Researcher: The target is small ribosomal subunit protein bS6 from an unclassified Candidatus Omnitrophota bacterium.

Target sequence: MEKYEGMLIVRPRLSEEDREKITKKIEQLITQEGGKVKNFQLWGERKLAQEIKKEKKGLYYLFHFSAEPQTIDKIRKGCRLEENILRLLIVRM

Starting nanobody, numbered sequentially along the chain: DVQLQASGGGSVQAGGSLRLSCVASQNLSSSYAVGWYRQVPGSQRERVALIWDAITKYAGSVEGRFTISRDNAKNSIYLQMNNLKPEDSAVYYCRAYDDKDYWGQGTQVTVSS

Structure prediction before any mutation:
């Protein structure tokens, strides 16, 4: 088990329900592989440093979790086709 | 393969300033998160500053005193350290990461009272 920090940017105009679908999907990918999510915090809306998928702003989340290293690739793959995710970065603490 | 070269460390009296530099051997895309970490012998490395996209974060112990910056034209990452304290003494490492994770070799900062 290693400790990780995730940094997630999603489209700014999502309903609360649609945002929750994304965060729950990531939590499920972590827990299905035996990981544990510590927190999932909405940081708020910010201007993007560069436009992504024609968006100039994004909603920023910060989350912490523990998982086996192989879980990270599964999270990235599970999120790759998610249209509403602008960026996902996961880093080992 | 990216190589990071850290420099700018040294000895300074408490209350002084230092500026760390980290030069990448290749242009880093904007998708890379860049940061500075520090380590005291016998302890885990701690992140002191991070830039990722529009987010800049600092450790609570350095907020208001340290400023991270990035100059993509020079492939460089900087850490301006003001009002230094003896507890800031450590080896400082720059880091750049995306799917790949690169570390600089470290530069020693020593703050005397």
């Amino acid at each position: 088990m290693e400790k990780y920090e995730g940094m997630l940017i999603v489209r700014p105009r999502l309903s609360e329900e649609d945002r929750e679908k994304i965060t729950k999907k990531i939590e499920q990918l972590i827990t299905q592989e035996g990981g544990k999510v510590k927190n999932f915090q909405l940081w708020g809306e910010r201007k993007l440093a560069q436009e992504i998928k024609k968006e100039k702003k994004g909603l920023y989340y910060l989350f912490h979790f523990s998982a086996e290293p192989q879980t990270i690739d599964k999270i990235r793959k599970g999120c790759r086709l998610e249209e509403n995710i602008l960026r996902l970065l996961i880093v080992r603490m | 393969d990216v190589q990071l070269q850290a420099s700018g460390g040294g000895s300074v009296q408490a209350g002084g300033s230092l500026r760390l530099s980290c030069v990448a051997s290749q242009n880093l895309s904007s998708s890379y998160a860049v940061g500075w970490y520090r380590q005291v012998p016998g302890s885990q490395r701690e992140r002191v500053a991070l830039i990722w996209d529009a987010i800049t974060k600092y450790a609570g112990s350095v907020e208001g005193r340290f400023t991270i910056s990035r100059d993509n034209a020079k492939n460089s990452i900087y850490l301006q350290m003001n009002n230094l304290k003896p507890e800031d003494s450590a080896v400082y490492y720059c880091r750049a990461y995306d799917d790949k994770d690169y570390w600089g070799q470290g530069t020693q900062v020593t703050v005397s009272s």

Modeller: All structures and binding outcomes here are predictions, with no measured affinities behind them.

Researcher: What does W52F+K57I, in the nanobody's CDR2, do?

Modeller: The modelled interface improves, making this the current lead. Phe52 keeps tryptophan's contacts with target Met7, Ile9, Arg87 and Leu89 and adds Tyr60. Ile57 lies against target Trp43, as lysine did, and also reaches Leu62. Both plausibly suit this largely nonpolar strand surface. Binder Ser31 also gains a backbone hydrogen bond to target Arg87.

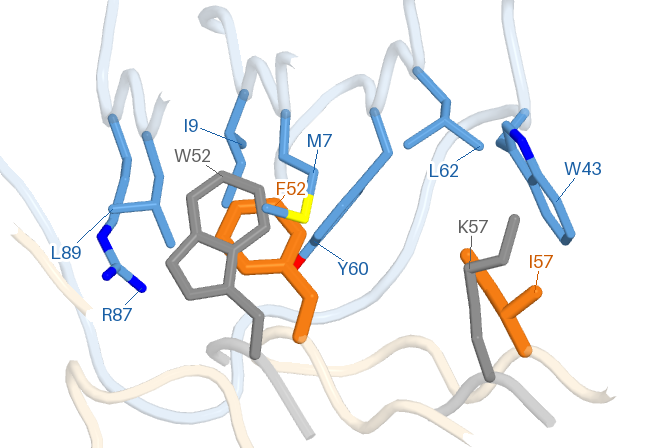
W52F+K57I beside target Met7, Ile9, Trp43, Tyr60, Leu62, Arg87 and Leu89, with old side chains gray, new ones orange and target residues blue. Only one of the repeated predictions is pictured each time, with dashes for its possible hydrogen bonds; the text goes by what most predictions agree on, which may be fewer bonds.

Researcher: How does S30I+A54G, spanning CDR1 and CDR2, fare?

Modeller: It is computed to be unfavorable and is dropped. Ile30 sits more firmly against target Gln50 than serine did, while Gly54 keeps only one of alanine's faint contacts, with target Ala49. Binder Asp53 gains a backbone hydrogen bond to target Tyr60 but loses its hold on Ala49, which may be the cost.

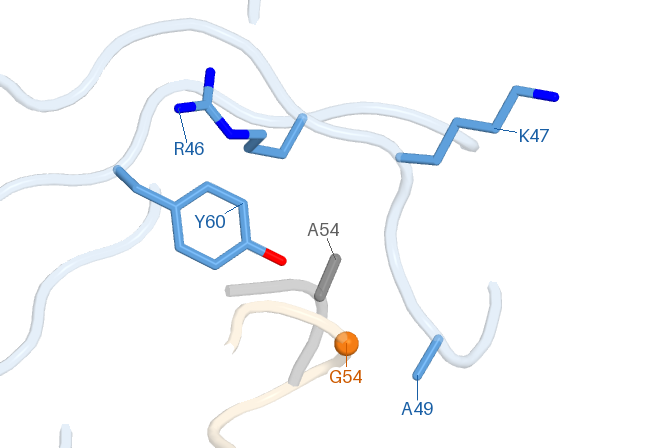
A54G with target Arg46, Lys47, Ala49 and Tyr60.

Researcher: And S31G+I55L, in the same two loops?

Modeller: This is predicted to bind more tightly and becomes the current lead. Gly31 retains the bond to target Arg87, which needs no side chain. Leu55 adds target Trp43 to isoleucine's Arg46 and Tyr60, perhaps because it branches farther from the backbone. Binder Asp53 now meets target Leu48, and binder Ala54 forms a backbone hydrogen bond to Tyr60. Neither edit can take sole credit.

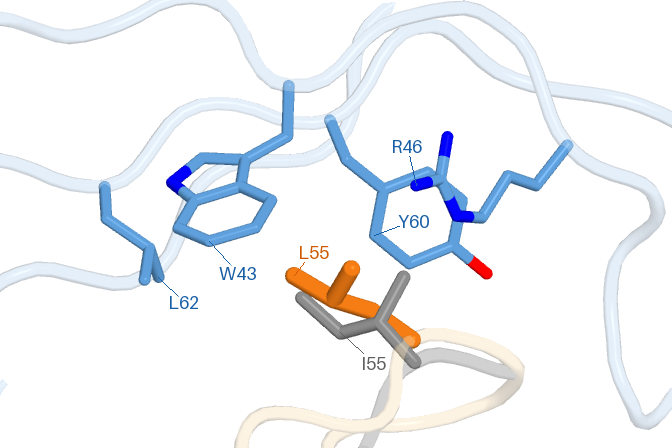
I55L with target Trp43, Arg46, Tyr60 and Leu62.

Researcher: What about F52L with D101Y in CDR3?

Modeller: The modelled interface deteriorates, so the current lead stands. Leu52 loses target Ile9 and Arg87, suggesting that it covers the site less well than a flat ring. Asp101 only grazed target Val91, and Tyr101 finds no lasting partner. New contacts elsewhere, including binder Tyr37 against target Met93, do not compensate.

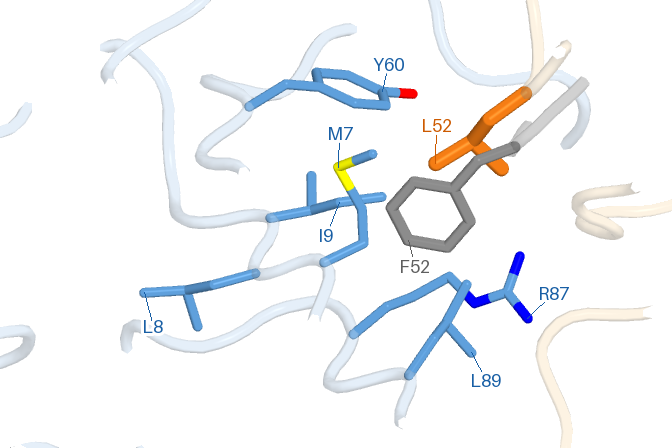
F52L with target Met7, Ile9, Tyr60, Arg87 and Leu89.

Researcher: What happens with L50A+L55F in CDR2?

Modeller: It is computed to be strongly unfavorable. Ala50 gives up leucine's light touch on target Glu5 and Met7. Phe55 trades target Arg46 for Met7, while binder Phe52 loses target Ile9, Tyr60 and Arg87. A second ring may crowd the first, though shortening position 50 could also contribute.

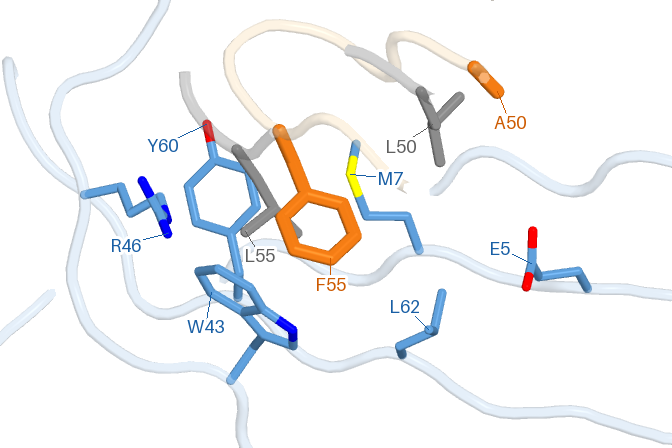
L50A+L55F with target Glu5, Met7, Trp43, Arg46 and Tyr60.

Researcher: How about A54G+I57K?

Modeller: The design is less likely to bind, by the model. Gly54 keeps the backbone bond to target Tyr60, and Lys57 still touches target Trp43 and Leu62. However, binder Leu55 slips off Trp43 and Arg46. Lysine's charge may suit this patch less well, but its effect cannot be separated from glycine's.

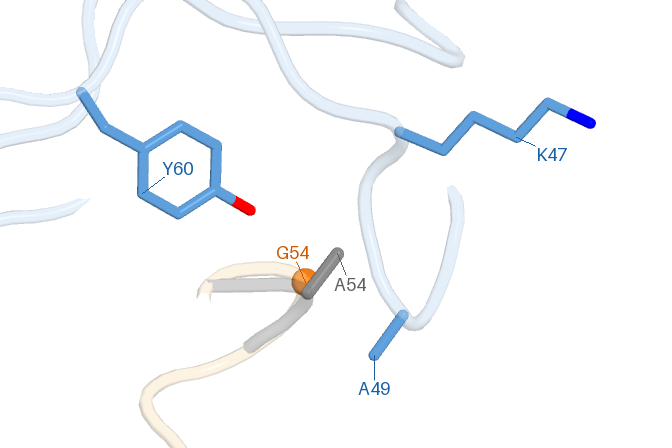
A54G with target Lys47, Ala49 and Tyr60.

Researcher: What comes of L50E+D53S?

Modeller: It is predicted to bind much more weakly, and no reliable binding arrangement emerges. In the current lead, binder Asp53 hydrogen-bonds to target Tyr60 and the Ala49 backbone, while resting against Ile9 and Leu48. Serine may be too short to do this, and Glu50 could be repelled by target Glu5.

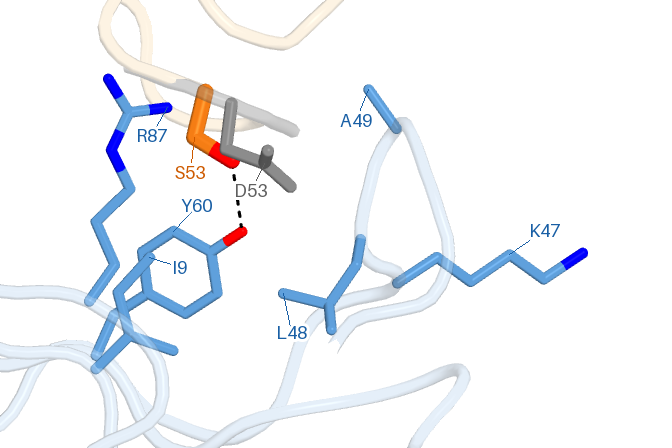
D53S with target Ile9, Leu48, Ala49, Tyr60 and Arg87.

Researcher: And Y32R in CDR1 with Y97F in CDR3?

Modeller: The pair is computed to be about neutral and is not kept. Binder position 32 only brushes target Arg87 either way. Phe97 keeps tyrosine's contacts with target Met7 and Val91 and adds Leu89, so the hydroxyl seems dispensable in these nonpolar surroundings.

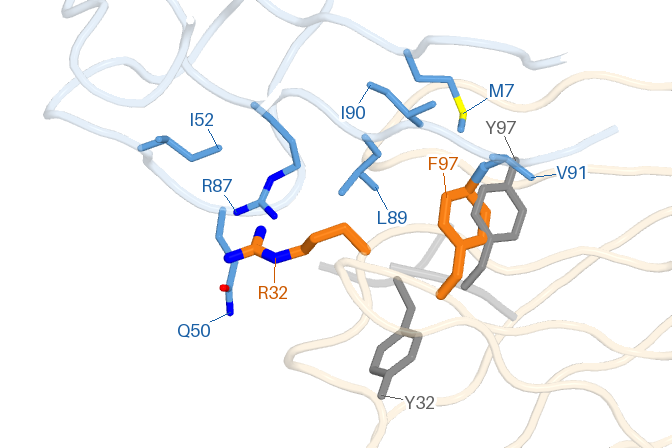
Y32R+Y97F with target Met7, Arg87, Leu89 and Val91.

Researcher: What does L55E+I57D do?

Modeller: The modelled interface deteriorates sharply, leaving no trustworthy placement. Binder Leu55 and Ile57 together covered target Trp43, Arg46, Tyr60 and Leu62. Carboxylates would probably have to shed water against this mostly hydrophobic patch, a cost that Arg46 apparently cannot repay.

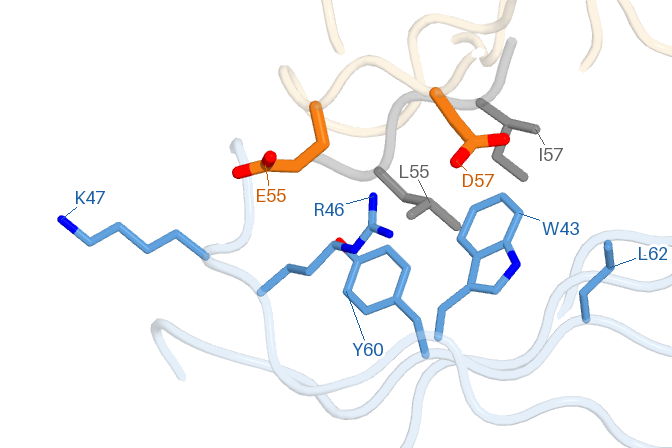
L55E+I57D with target Trp43, Arg46, Tyr60 and Leu62.

Researcher: How does D53N+L55I compare?

Modeller: It is far less likely to bind, by the model. Asn53 still touches target Ala49 and Tyr60 but loses both hydrogen bonds, along with Ile9 and Leu48. Asparagine replaces a charged acceptor oxygen with a donor group, which may explain this. Ile55 loses target Arg46, and the salt bridge from binder Asp99 to target Arg76 also goes.

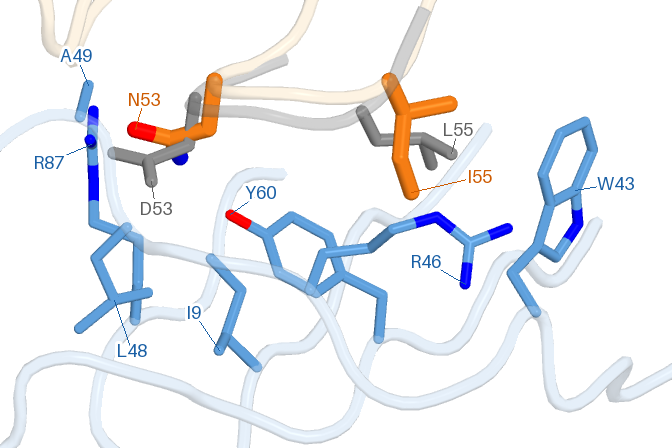
D53N+L55I with target Ile9, Trp43, Arg46, Leu48, Ala49 and Tyr60.

Researcher: What about Y32A+I57V?

Modeller: Predicted binding is about the same, so the current lead stays. Ala32 skims target Arg87 as tyrosine did. The shorter Val57 keeps target Trp43 but misses Leu62, while binder Leu50 and Phe52 gain target Met7 and Leu8, respectively. A smaller hydrophobic residue appears tolerable at 57.

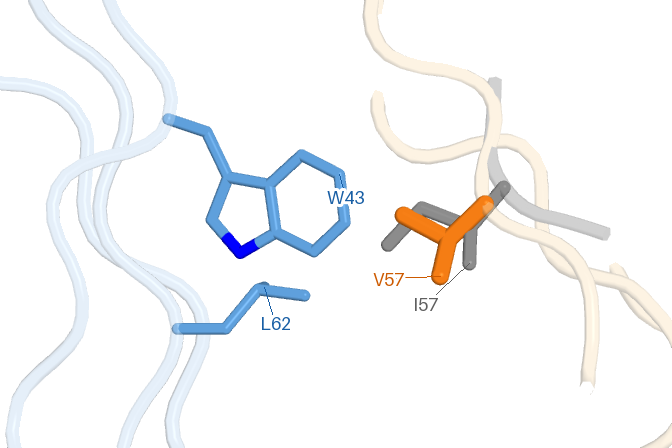
I57V with target Trp43 and Leu62.

Researcher: And I57Q with D98P in CDR3?

Modeller: That is computed to be highly unfavorable. Gln57 loses target Leu62, and Pro98 loses aspartate's faint contacts with target Leu89 and Ile90. Binder Gly31 and Asp99 also lose their bonds to target Arg87 and Arg76. Valine missed Leu62 without such a penalty, so glutamine's polarity or proline's constraint on the loop is a likelier cause.

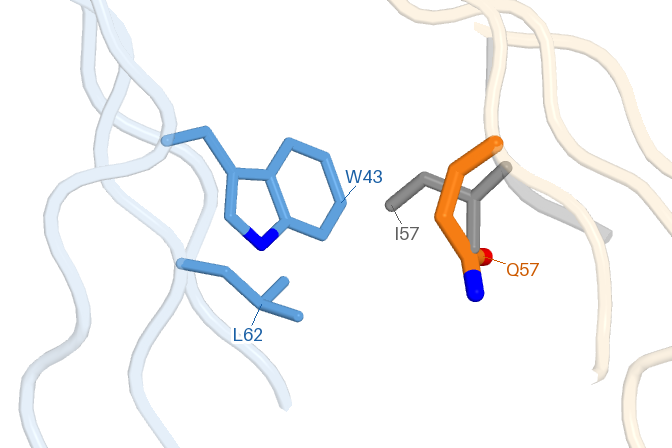
I57Q with target Trp43 and Leu62.

Researcher: What is the result of D53E+Y97L?

Modeller: Much weaker binding is predicted. Glu53 gains a salt bridge to target Arg87 and keeps the Ala49 backbone bond, but loses the Tyr60 hydrogen bond and its snug fit against Leu48 and Ala49. Its extra length may be awkward here. Leu97 trades target Met7 for Leu89, and binder Asp99 loses target Arg76.

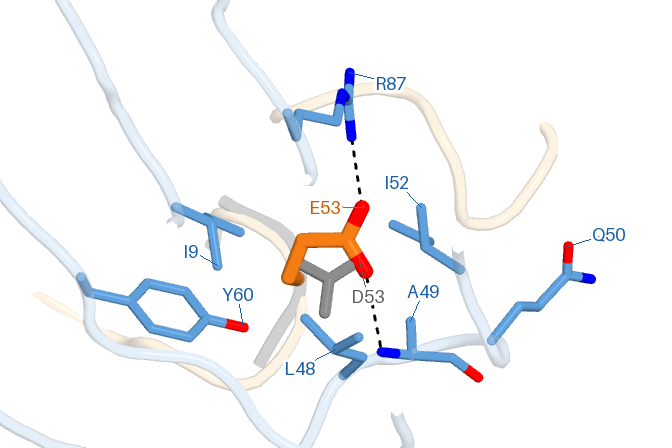
D53E with target Ile9, Leu48, Ala49, Tyr60 and Arg87.

Researcher: How does A54G+Y97F do?

Modeller: It is more likely to bind, by the model, and becomes the current lead. Gly54 preserves the backbone bond to target Tyr60, although binder Leu55 loses target Arg46. Phe97 again adds target Leu89 to Met7 and Val91, plausibly improving hydrophobic coverage. Both edits appeared earlier in pairs that brought no gain, so neither is shown to help alone.

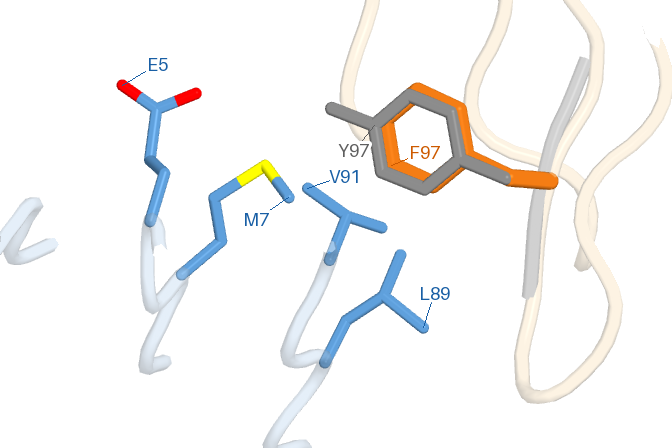
Y97F with target Glu5, Met7, Leu89 and Val91.

Researcher: What about F52E+D53Y?

Modeller: The modelled interface deteriorates severely, with no dependable bound structure. Glu52 would put a charge where phenylalanine covered target Met7, Ile9 and Leu89. The bulky Tyr53 probably cannot reproduce aspartate's hydrogen bonds, and cannot form the salt bridge that Asp53 makes with target Arg87 in the current lead.

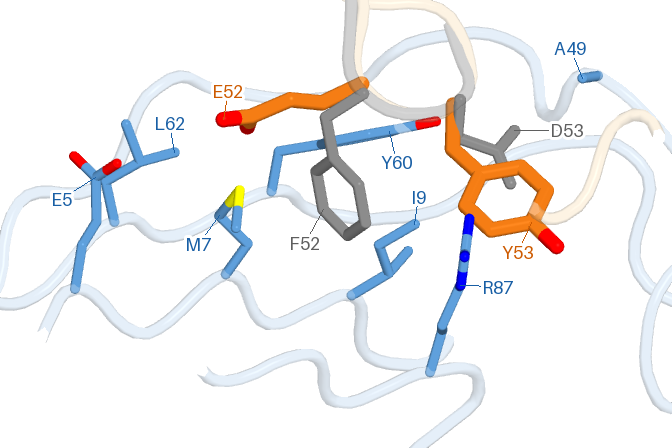
F52E+D53Y laid onto the earlier design's pose, with target Met7, Ile9, Ala49, Tyr60 and Arg87.

Researcher: And Y32F+D98N?

Modeller: The modelled interface is essentially unchanged, and the edits are not kept. Phe32, like tyrosine, only grazes target Arg87. Asn98 retains a faint touch on target Leu89 but not on Ile90 or Val91. Both side chains seem peripheral.

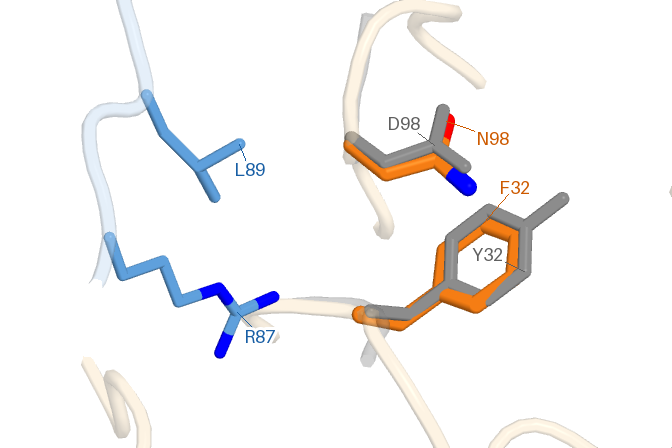
Y32F+D98N with target Arg87 and Leu89.

Researcher: What happens with F52Y+F97L?

Modeller: It is predicted to bind far more weakly and has no convincing placement. Tyr52 would bring a hydroxyl into phenylalanine's largely nonpolar site, and Leu97 removes the ring spanning target Met7, Leu89 and Val91. Either could be responsible, and there are no reliable contacts to tell them apart.

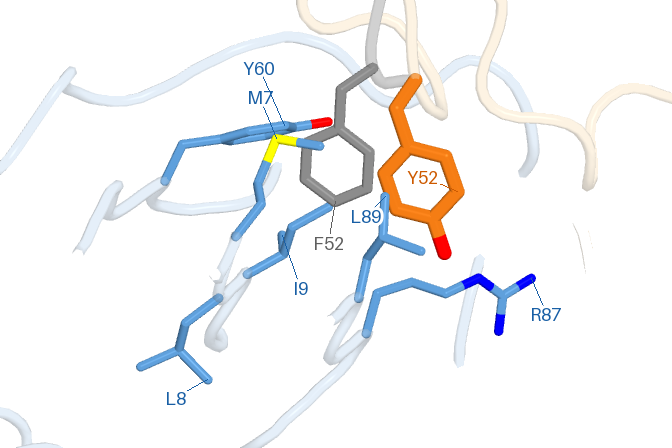
F52Y with target Met7, Ile9, Tyr60, Arg87 and Leu89.

Researcher: Which design is best overall?

Modeller: The one carrying S31G+W52F+A54G+I55L+K57I+Y97F. It is predicted to bind much more tightly than the start, with moderate confidence in its interface.

Final sequence: DVQLQASGGGSVQAGGSLRLSCVASQNLSSGYAVGWYRQVPGSQRERVALIFDGLTIYAGSVEGRFTISRDNAKNSIYLQMNNLKPEDSAVYYCRAFDDKDYWGQGTQVTVSS

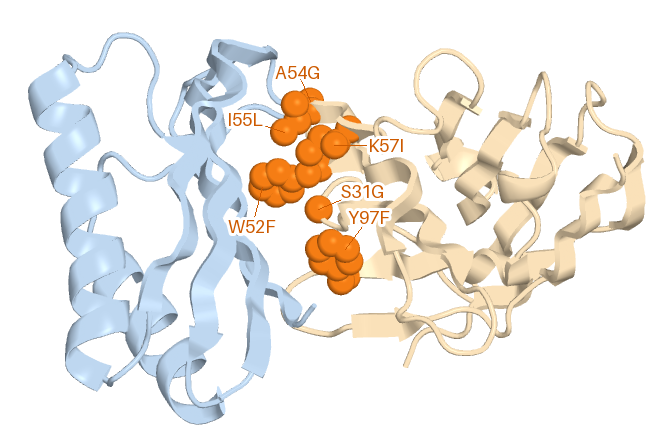
The final complex, with the target pale blue, the binder pale orange and side chains that differ from the start as orange spheres.

Researcher: What does this target want from a binder?

Modeller: The predictions favor hydrophobic cover for its strands, mainly from CDR2. Binder Phe52 lies over target Met7, Ile9, Tyr60, Arg87 and Leu89. Leucine at 55 and isoleucine or valine at 57 cover the patch around target Trp43, while an aromatic ring at 97 covers target Met7 and Val91.

The favored polar anchor is binder Asp53, bonding to target Ala49, Tyr60 and Arg87. Binder glycines 31 and 54 supply backbone hydrogen bonds. The final model also links binder Ser30 to target Gln50, framework Arg47 to target Glu5, binder Arg95 to the target Arg92 backbone and binder Asp99 to target Arg76, although the last three binder residues are never varied. Binder position 32 tolerates diverse side chains.

Because every edit comes in a pair, the cautions are inferences. The predictions disfavor replacing binder Asp53, even with asparagine or glutamate, as well as acidic residues at 50, 52, 55 or 57, leucine or tyrosine at 52, phenylalanine at 55, leucine at 97 and proline at 98.